Student: The binder covers a helical surface of the target, a polymerase nucleotidyl transferase domain-containing protein from the FCB group.

The target's sequence is METREDILEFLRANRELFRKQFHIVKIGLFGSFARSEQTAQSDIDLIIELDAPDTDVYLLKNSFREFIASRFNRGVDLAREKYLRPYARDVILKEAIFV

The starting antibody Fv is VH: QVQLVQSGAELKKPGSSVKVSCKASGYTFTDYLMNWVKQAPGQGLEWIGRIFPNDGYTHYNQDFKDKATLTVDKSTNTAYMELSSLRSEDTAVYYCARALILDPGDWGQGTLVTVSS VL: DIQMTQSPSTLSASVGDRVTITCKASENIDKSLSWYQQKPGKAPKLLIYGASKLQTGVPSRFSGSGSGTDFTLTISSLQPDDFATYYCGQGKSLPWTFGQGTKVEVK

A model of the two together, with the target as the first chain:
Amino acid sequence: METREDILEFLRANRELFRKQFHIVKIGLFGSFARSEQTAQSDIDLIIELDAPDTDVYLLKNSFREFIASRFNRGVDLAREKYLRPYARDVILKEAIFV
Amino acid sequence: QVQLVQSGAELKKPGSSVKVSCKASGYTFTDYLMNWVKQAPGQGLEWIGRIFPNDGYTHYNQDFKDKATLTVDKSTNTAYMELSSLRSEDTAVYYCARALILDPGDWGQGTLVTVSS
Amino acid sequence: DIQMTQSPSTLSASVGDRVTITCKASENIDKSLSWYQQKPGKAPKLLIYGASKLQTGVPSRFSGSGSGTDFTLTISSLQPDDFATYYCGQGKSLPWTFGQGTKVEVK
């Protein structure tokens, strides 16, 4: 079973891929993996910032979700900080680990 | 200029294997995934799998999991596909294709593999 | 697996014609659709990605539209260079899958 550190190490190692292929300029881990409370069925929860035209964002997010999901064989939830509701923002940002 | 130059045509007997190469230039090889695609004579396109050159991680179409093996050599910017236990239905043109995001974008010229007795 | 169905299979047209090719996905793929052009003996060439985004260097007479399950490639005024086979391909979920192709041939 993957750990928080397994996910973080993968994210750190692939920052150039994320920036070049997916236009991701900021990425962090939150949720059960960040708290080390994950189960075999837990989704990977990621918070991201994209530097791309709004018309490209949906395609880039879906492609990135698929990339991570296929790599770890898990569901993936992507959040963007600027679209978070206030409650969710407070919870996520307090536990998020950015790489 | 992105270029993918594939190895030349192969004529093989049933039961043998073949290794097709795809040499990349004009971009940072380890920053983009590489796809492989089959096109049988007169047929459409069938995705074989993809490899991430940075760490060698692969994902295969289930139909090709026991047929194809994808590898890379980062020192030569070359992707490889090996086909094993060749049969006549493996006769096709095989393409490497650099991912646009994840799916095929820039294509090599193709490698014809012919399997005949 | 997501099945991609193109229509028509073959299309006869003349230079200057407006050509429309359709592609239907067996399930929602949002805008994760690409269009490719292939000439005999050549590799496919990416024309359009993200359903409607024109790849660099592709003439503006090519356009794509659609979202969800129904997609269209349009050539506004067919040129001699456009006689080819066209494929759609989905990039939403693995395995990547392609339509069977549409051959655009001279009338």

How should I read the results?

Tutor: Every structure and binding effect here is computed, so however believable, none is a measurement. Numbering runs sequentially along each chain rather than following an antibody scheme. Binder residues carry HC or LC, for heavy or light chain; the others are the target's. Each mutant is built on the best design so far and compared with it.

Student: HC Ile101 hydrogen-bonds to Gln21 through its backbone and lies against Phe22 and Leu59, which LC Ser32 grazes. What are HC I101D and LC S32R together likely to do to binding?

Tutor: Likely diminish it greatly. No reliable binding pose emerges. Placing charges beside a greasy patch is probably costly, though neither edit can be blamed alone.

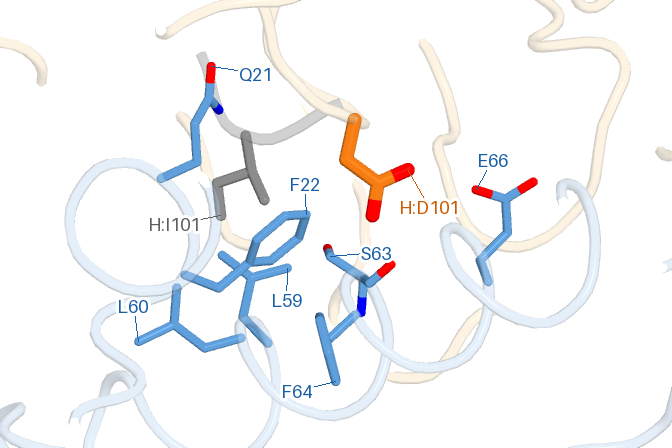
HC I101D, overlaid on the earlier pose near Gln21, Phe22 and Leu59, with the old side chain gray, the new orange and target residues blue. Throughout, dashed lines are the polar contacts of just the one model drawn; a bond that most other predictions lack is treated as absent in the text.

Student: HC Leu100 makes a backbone hydrogen bond to Gln21. Is binding impaired by HC L100D?

Tutor: No, it's predicted to be preserved. The aspartate rests against Gln21 without that bond, suggesting that neither the bond nor the leucine is essential.

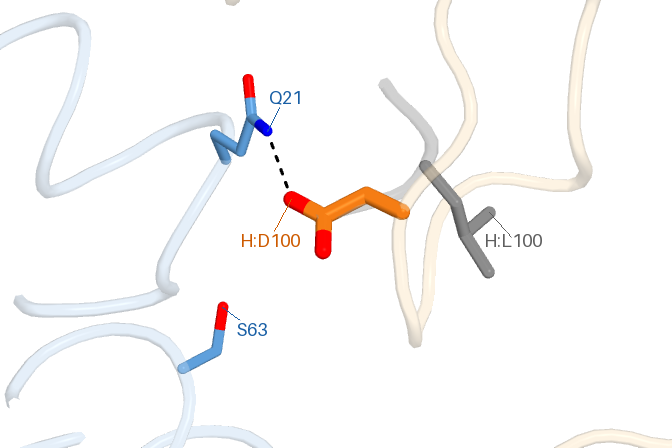
HC L100D with Gln21 and Ser63.

Student: HC Tyr57 leans on Arg71 and hydrogen-bonds to its backbone. Give a verdict on HC Y57L: tighter, looser, or same binding?

Tutor: Looser, by prediction. Leucine still touches Arg71 but loses the bond. It also lacks a flat aromatic face, which may suit an arginine neighbour better.

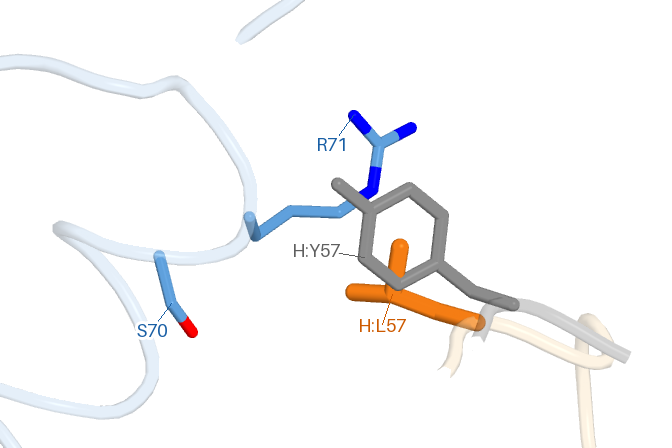
HC Y57L with Ser70 and Arg71.

Student: HC Asp55 forms a salt bridge with Arg71. What's HC D55R likely to do to binding?

Tutor: Likely diminish it. The new arginine only brushes Ala13 and Asn14, and HC Tyr57 loses its hydrogen bond. Replacing Arg71's negative partner with another positive charge is the probable cause.

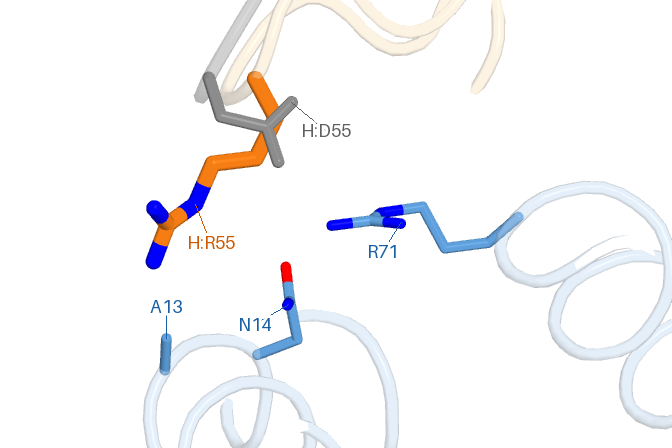
HC D55R with Ala13, Asn14 and Arg71.

Student: Back at HC Leu100, with its backbone bond to Gln21, is binding impaired by HC L100Q?

Tutor: No, modelled binding holds steady. Glutamine keeps the bond, which makes sense for an interaction that uses only main-chain atoms.

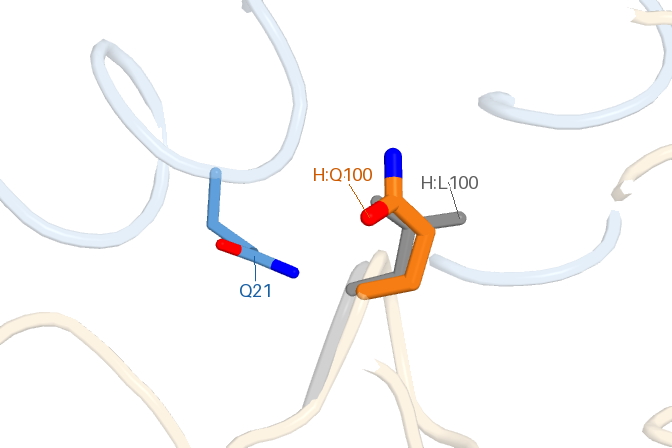
HC L100Q with Gln21.

Student: HC Tyr57 still has its contact and hydrogen bond with Arg71. Is HC Y57F tighter, looser, or the same?

Tutor: Tighter, in the prediction, so it becomes the best design so far. Phenylalanine gives up the bond but sits against both Ser70 and Arg71. Since leucine fared worse, the ring seems to be what matters, and the hydroxyl appears dispensable.

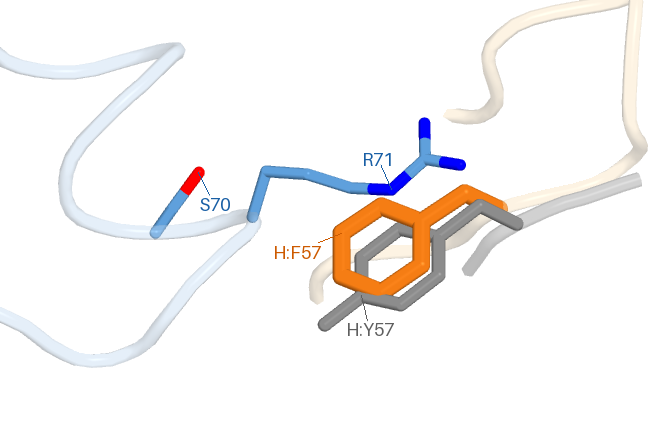
HC Y57F with Ser70 and Arg71.

Student: HC Leu102 now nestles against Phe22, Leu59 and Ser63. What's HC L102F likely to do to binding?

Tutor: Likely nothing. The ring keeps only Leu59. Elsewhere HC Arg50 gains a salt bridge with Glu66, while HC Asp31 and HC Tyr32 lose their packing against Lys20, so gains and losses may cancel.

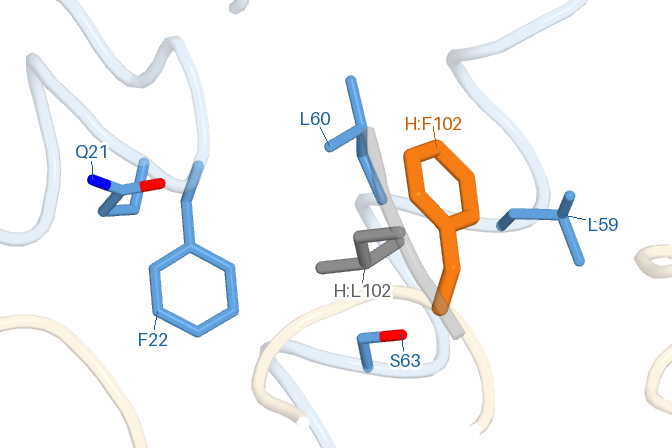
HC L102F with Phe22, Leu59 and Ser63.

Student: HC Arg50 lies against Phe67 and hydrogen-bonds to Ser70. Is binding impaired by HC R50N?

Tutor: Yes, severely, the prediction says. Asparagine makes no lasting target contact, and other hydrogen bonds, to Asn14 and Asn62, disappear. Arginine's long reach probably helps seat the whole binder, and its charge suits nearby Glu66.

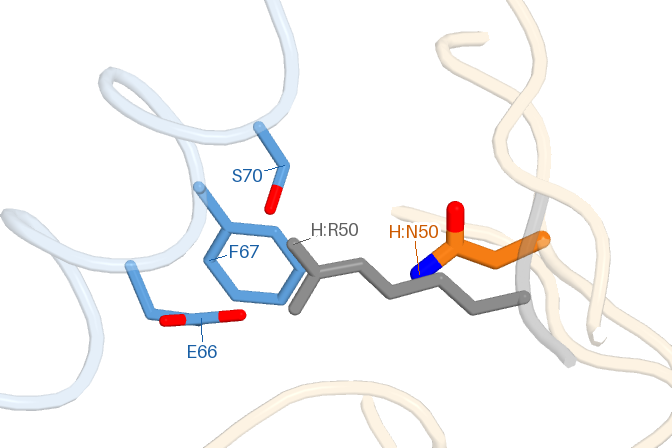
HC R50N with Glu66, Phe67 and Ser70.

Student: HC Phe57 contacts Ser70 and Arg71, while LC Gly50 skims Leu59. What's the verdict on HC F57W with LC G50W?

Tutor: Much looser, as computed. The HC tryptophan meets Phe67 and Arg71 and the LC one meets Leu59, but HC Leu33 slips off Leu17 and Gln21. The added bulk may push the binder out of place, though I can't say which ring would be responsible.

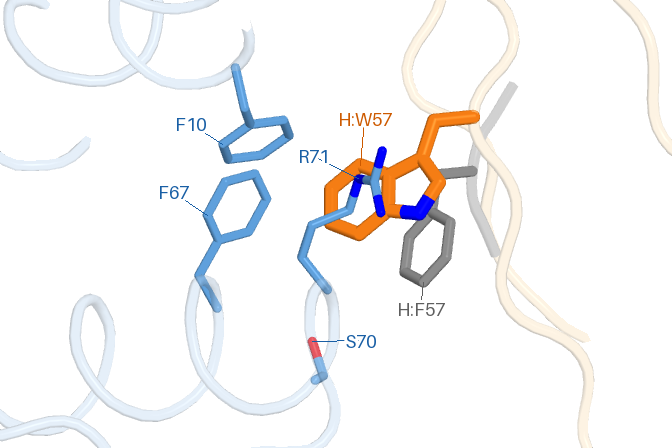
HC F57W with Phe10, Phe67, Ser70 and Arg71.

Student: HC Asn54 hydrogen-bonds to Asn14, and HC Phe57 rests on Ser70 and Arg71. What's HC N54H plus HC F57Y likely to do?

Tutor: Likely weaken binding. Histidine merely grazes Ala13 and Asn14, and tyrosine keeps only Arg71. Restoring tyrosine undoes an earlier gain, so the lost hydrogen bond need not be the cause.

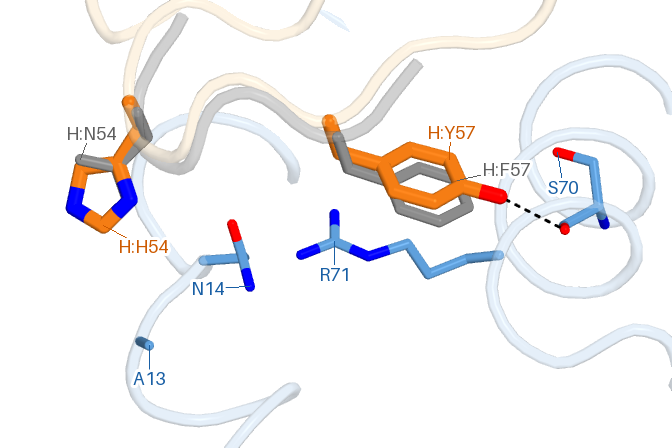
HC N54H and HC F57Y with Ala13, Asn14, Ser70 and Arg71.

Student: Take HC Asn54, bonded to Asn14, and LC Gly50, just reaching Leu59. Is binding impaired by HC N54Y with LC G50V?

Tutor: Yes, it's predicted to suffer badly, and the complex has no dependable pose. Both edits enlarge small residues near the target, so crowding at either site is plausible.

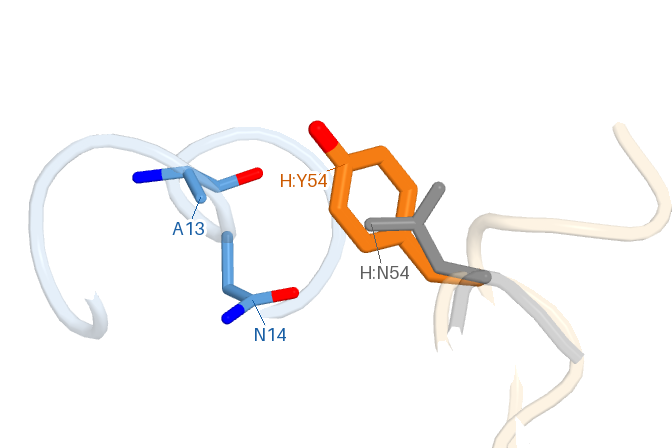
HC N54Y, overlaid on the earlier pose, with Ala13 and Asn14.

Student: In the best design so far, HC Leu100 has no consistent target contact. Is HC L100Y tighter, looser, or the same?

Tutor: Tighter in the model, and this edit carries forward. Tyrosine makes no consistent contact either, so its own contacts don't explain the gain. It may act indirectly: HC Ile101 now meets Phe22 and HC His59 bonds to Ser70's backbone, although some other contacts fade.

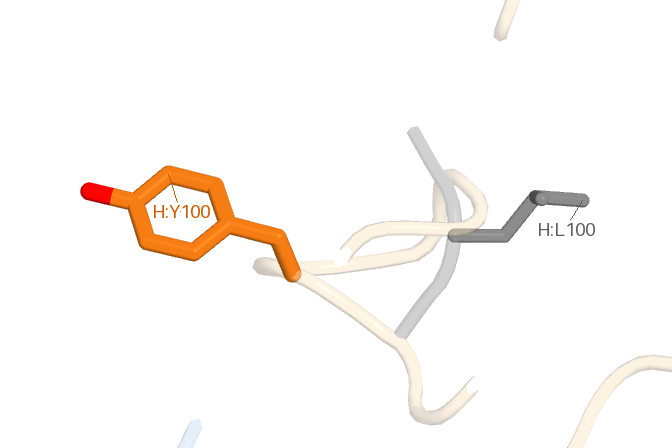
HC L100Y, with the old binder overlaid on the new pose and no target residue close enough to draw.

Student: HC Asp31 touches Glu16, a like charge, and Lys20, with which it forms a salt bridge. What's HC D31S likely to do to binding?

Tutor: Likely diminish it. Serine still touches Lys20 but cannot pair charges with it, and HC Ile101 loses Phe22. The bridge seems to outweigh any repulsion from Glu16.

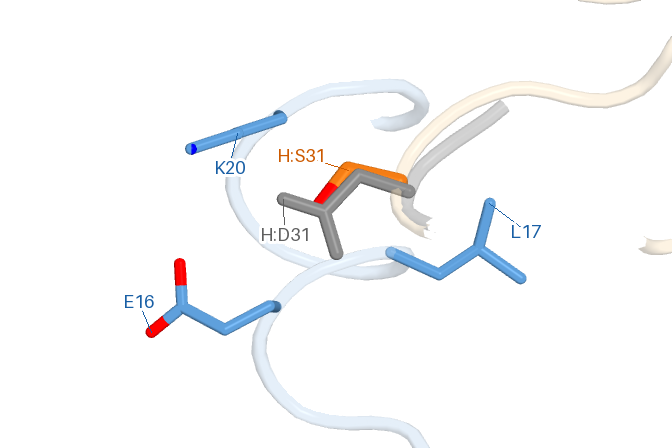
HC D31S with Glu16, Leu17 and Lys20.

Student: HC Leu33 sits against Phe67. Is binding impaired by HC L33W?

Tutor: Yes, a large loss is predicted, with no trustworthy pose. Tryptophan is hydrophobic too, so the likelier problem is too little room beside Phe67.

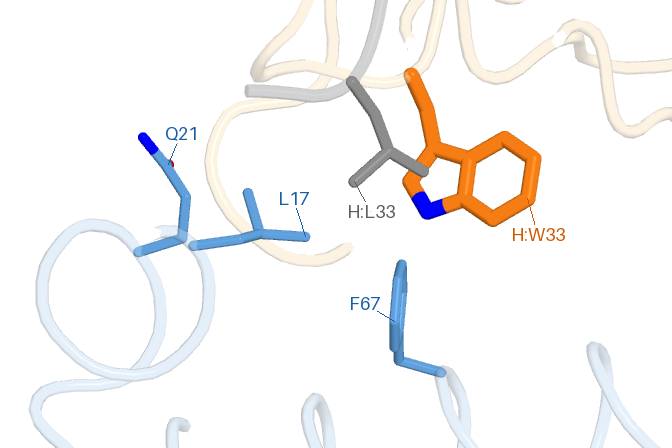
HC L33W with Leu17, Gln21 and Phe67.

Student: HC Phe52 contacts Phe10, Asn14 and Leu17, and LC Trp96 lightly touches Glu66. Give a verdict on HC F52I with LC W96Y.

Tutor: Tighter, by prediction, and both edits join the best design so far. Isoleucine fits against Phe10 and Phe67, while tyrosine still only grazes Glu66. A compact, branched side chain may suit those two rings, but the credit belongs to the pair of edits.

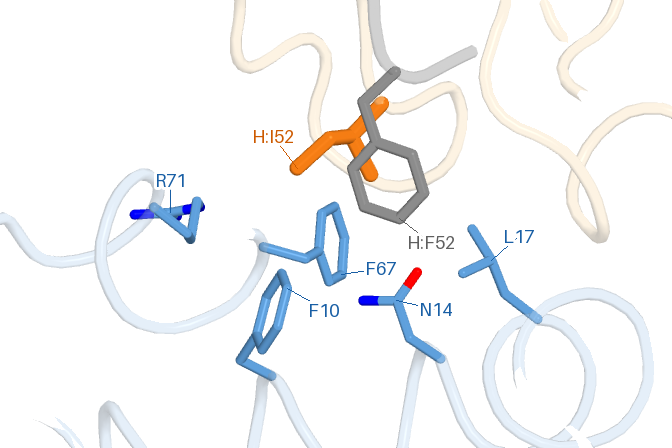
HC F52I with Phe10, Asn14, Leu17 and Phe67.

Student: HC Leu102 now touches Phe22, Ser63 and Phe67, and LC Asp30 brushes Asn62. What are HC L102S and LC D30L likely to do?

Tutor: Likely leave binding unchanged. Serine just reaches Gln21 and Ser63, and leucine still skims Asn62. LC Leu94 gains contact with Glu66 and LC Tyr96 hydrogen-bonds to it, perhaps offsetting the lost packing.

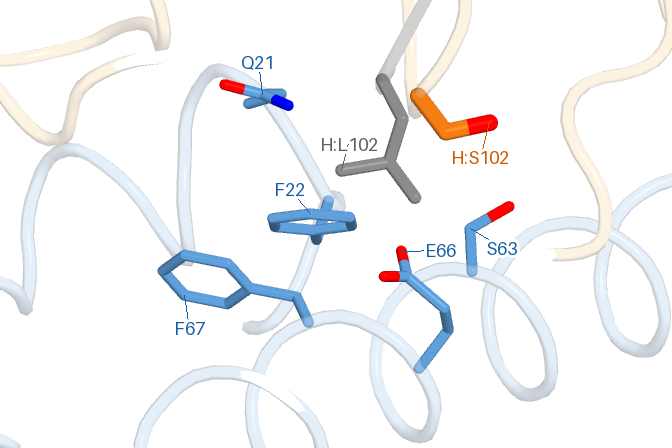
HC L102S with Gln21, Phe22, Ser63 and Phe67.

Student: HC Phe57 leans on Arg71, and HC Leu102 on Phe22, Ser63 and Phe67. Is binding impaired by HC F57E with HC L102Y?

Tutor: Yes, modelled binding drops sharply. Glutamate touches Arg71 without forming a salt bridge, and tyrosine hardly reaches Leu59 and Ser63. Losing the ring at HC position 57 is a suspect, given the leucine result there, but either edit could be responsible.

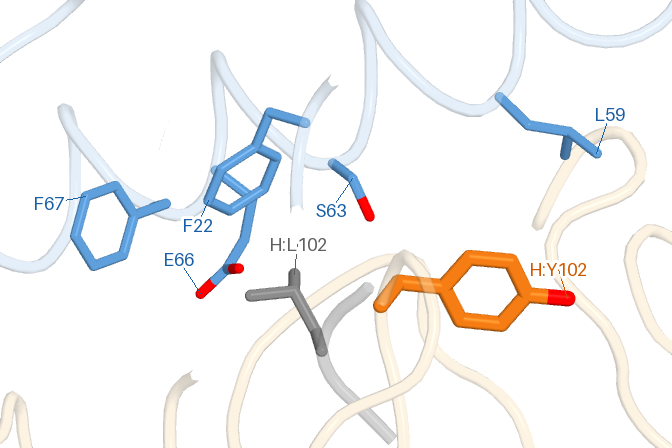
HC L102Y with Phe22, Leu59, Ser63 and Phe67.

Student: HC Tyr32 lies against Lys20 and Gln21. Is HC Y32Q tighter, looser, or the same?

Tutor: Looser, as computed. Glutamine keeps Gln21 but loses Lys20. The broad ring probably covers lysine's long carbon chain better than a slim polar side chain can.

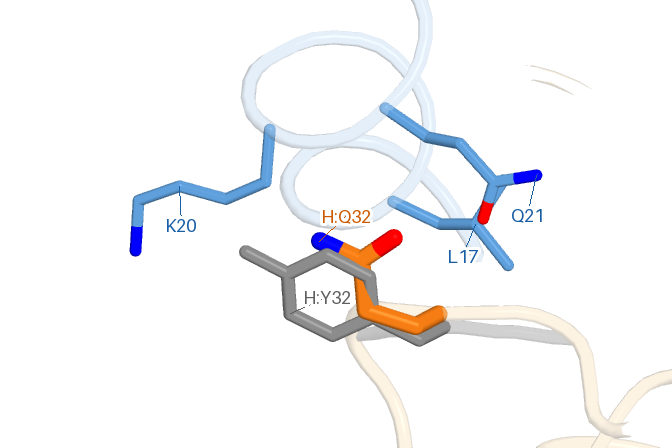
HC Y32Q with Leu17, Lys20 and Gln21.

Student: Which design is best overall?

Tutor: The one carrying HC Y57F, HC L100Y, HC F52I and LC W96Y. It is predicted to bind far better than the start, with a confidently modelled interface.

Its sequence is VH: QVQLVQSGAELKKPGSSVKVSCKASGYTFTDYLMNWVKQAPGQGLEWIGRIIPNDGFTHYNQDFKDKATLTVDKSTNTAYMELSSLRSEDTAVYYCARAYILDPGDWGQGTLVTVSS VL: DIQMTQSPSTLSASVGDRVTITCKASENIDKSLSWYQQKPGKAPKLLIYGASKLQTGVPSRFSGSGSGTDFTLTISSLQPDDFATYYCGQGKSLPYTFGQGTKVEVK

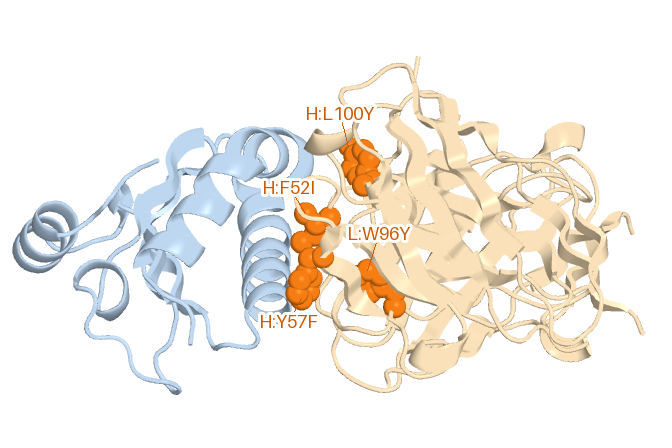
The whole final complex, with the target pale blue, the binder pale orange and side chains that differ from the start as orange spheres.

Student: So what does this target want from a binder?

Tutor: The predictions favor modestly sized hydrophobic side chains over its greasy centre: HC Leu33 and HC Ile52 at Phe67, the latter also at Phe10, and HC Ile101 at Phe22, Leu59 and Leu60. They favor rings against its long basic side chains, with HC Phe57 on Arg71 and HC Tyr32 on Lys20.

Around these, they favor complementary charges: HC Asp31 for Lys20, HC Asp55 for Arg71, and HC Arg50 for Glu66 and a hydrogen bond to Ser70. HC Asn54 at Asn14 and LC Lys53 at Asp56 also feature, though neither is tested alone. HC positions 100 and 102 tolerate some variety, with tyrosine preferred at 100.

They argue against removing those charge pairs, shortening HC Arg50 or putting tryptophan at HC position 33. Less certainly, because the edits come in pairs, they discourage charges beside the greasy patch and extra bulk at HC Asn54 or LC Gly50.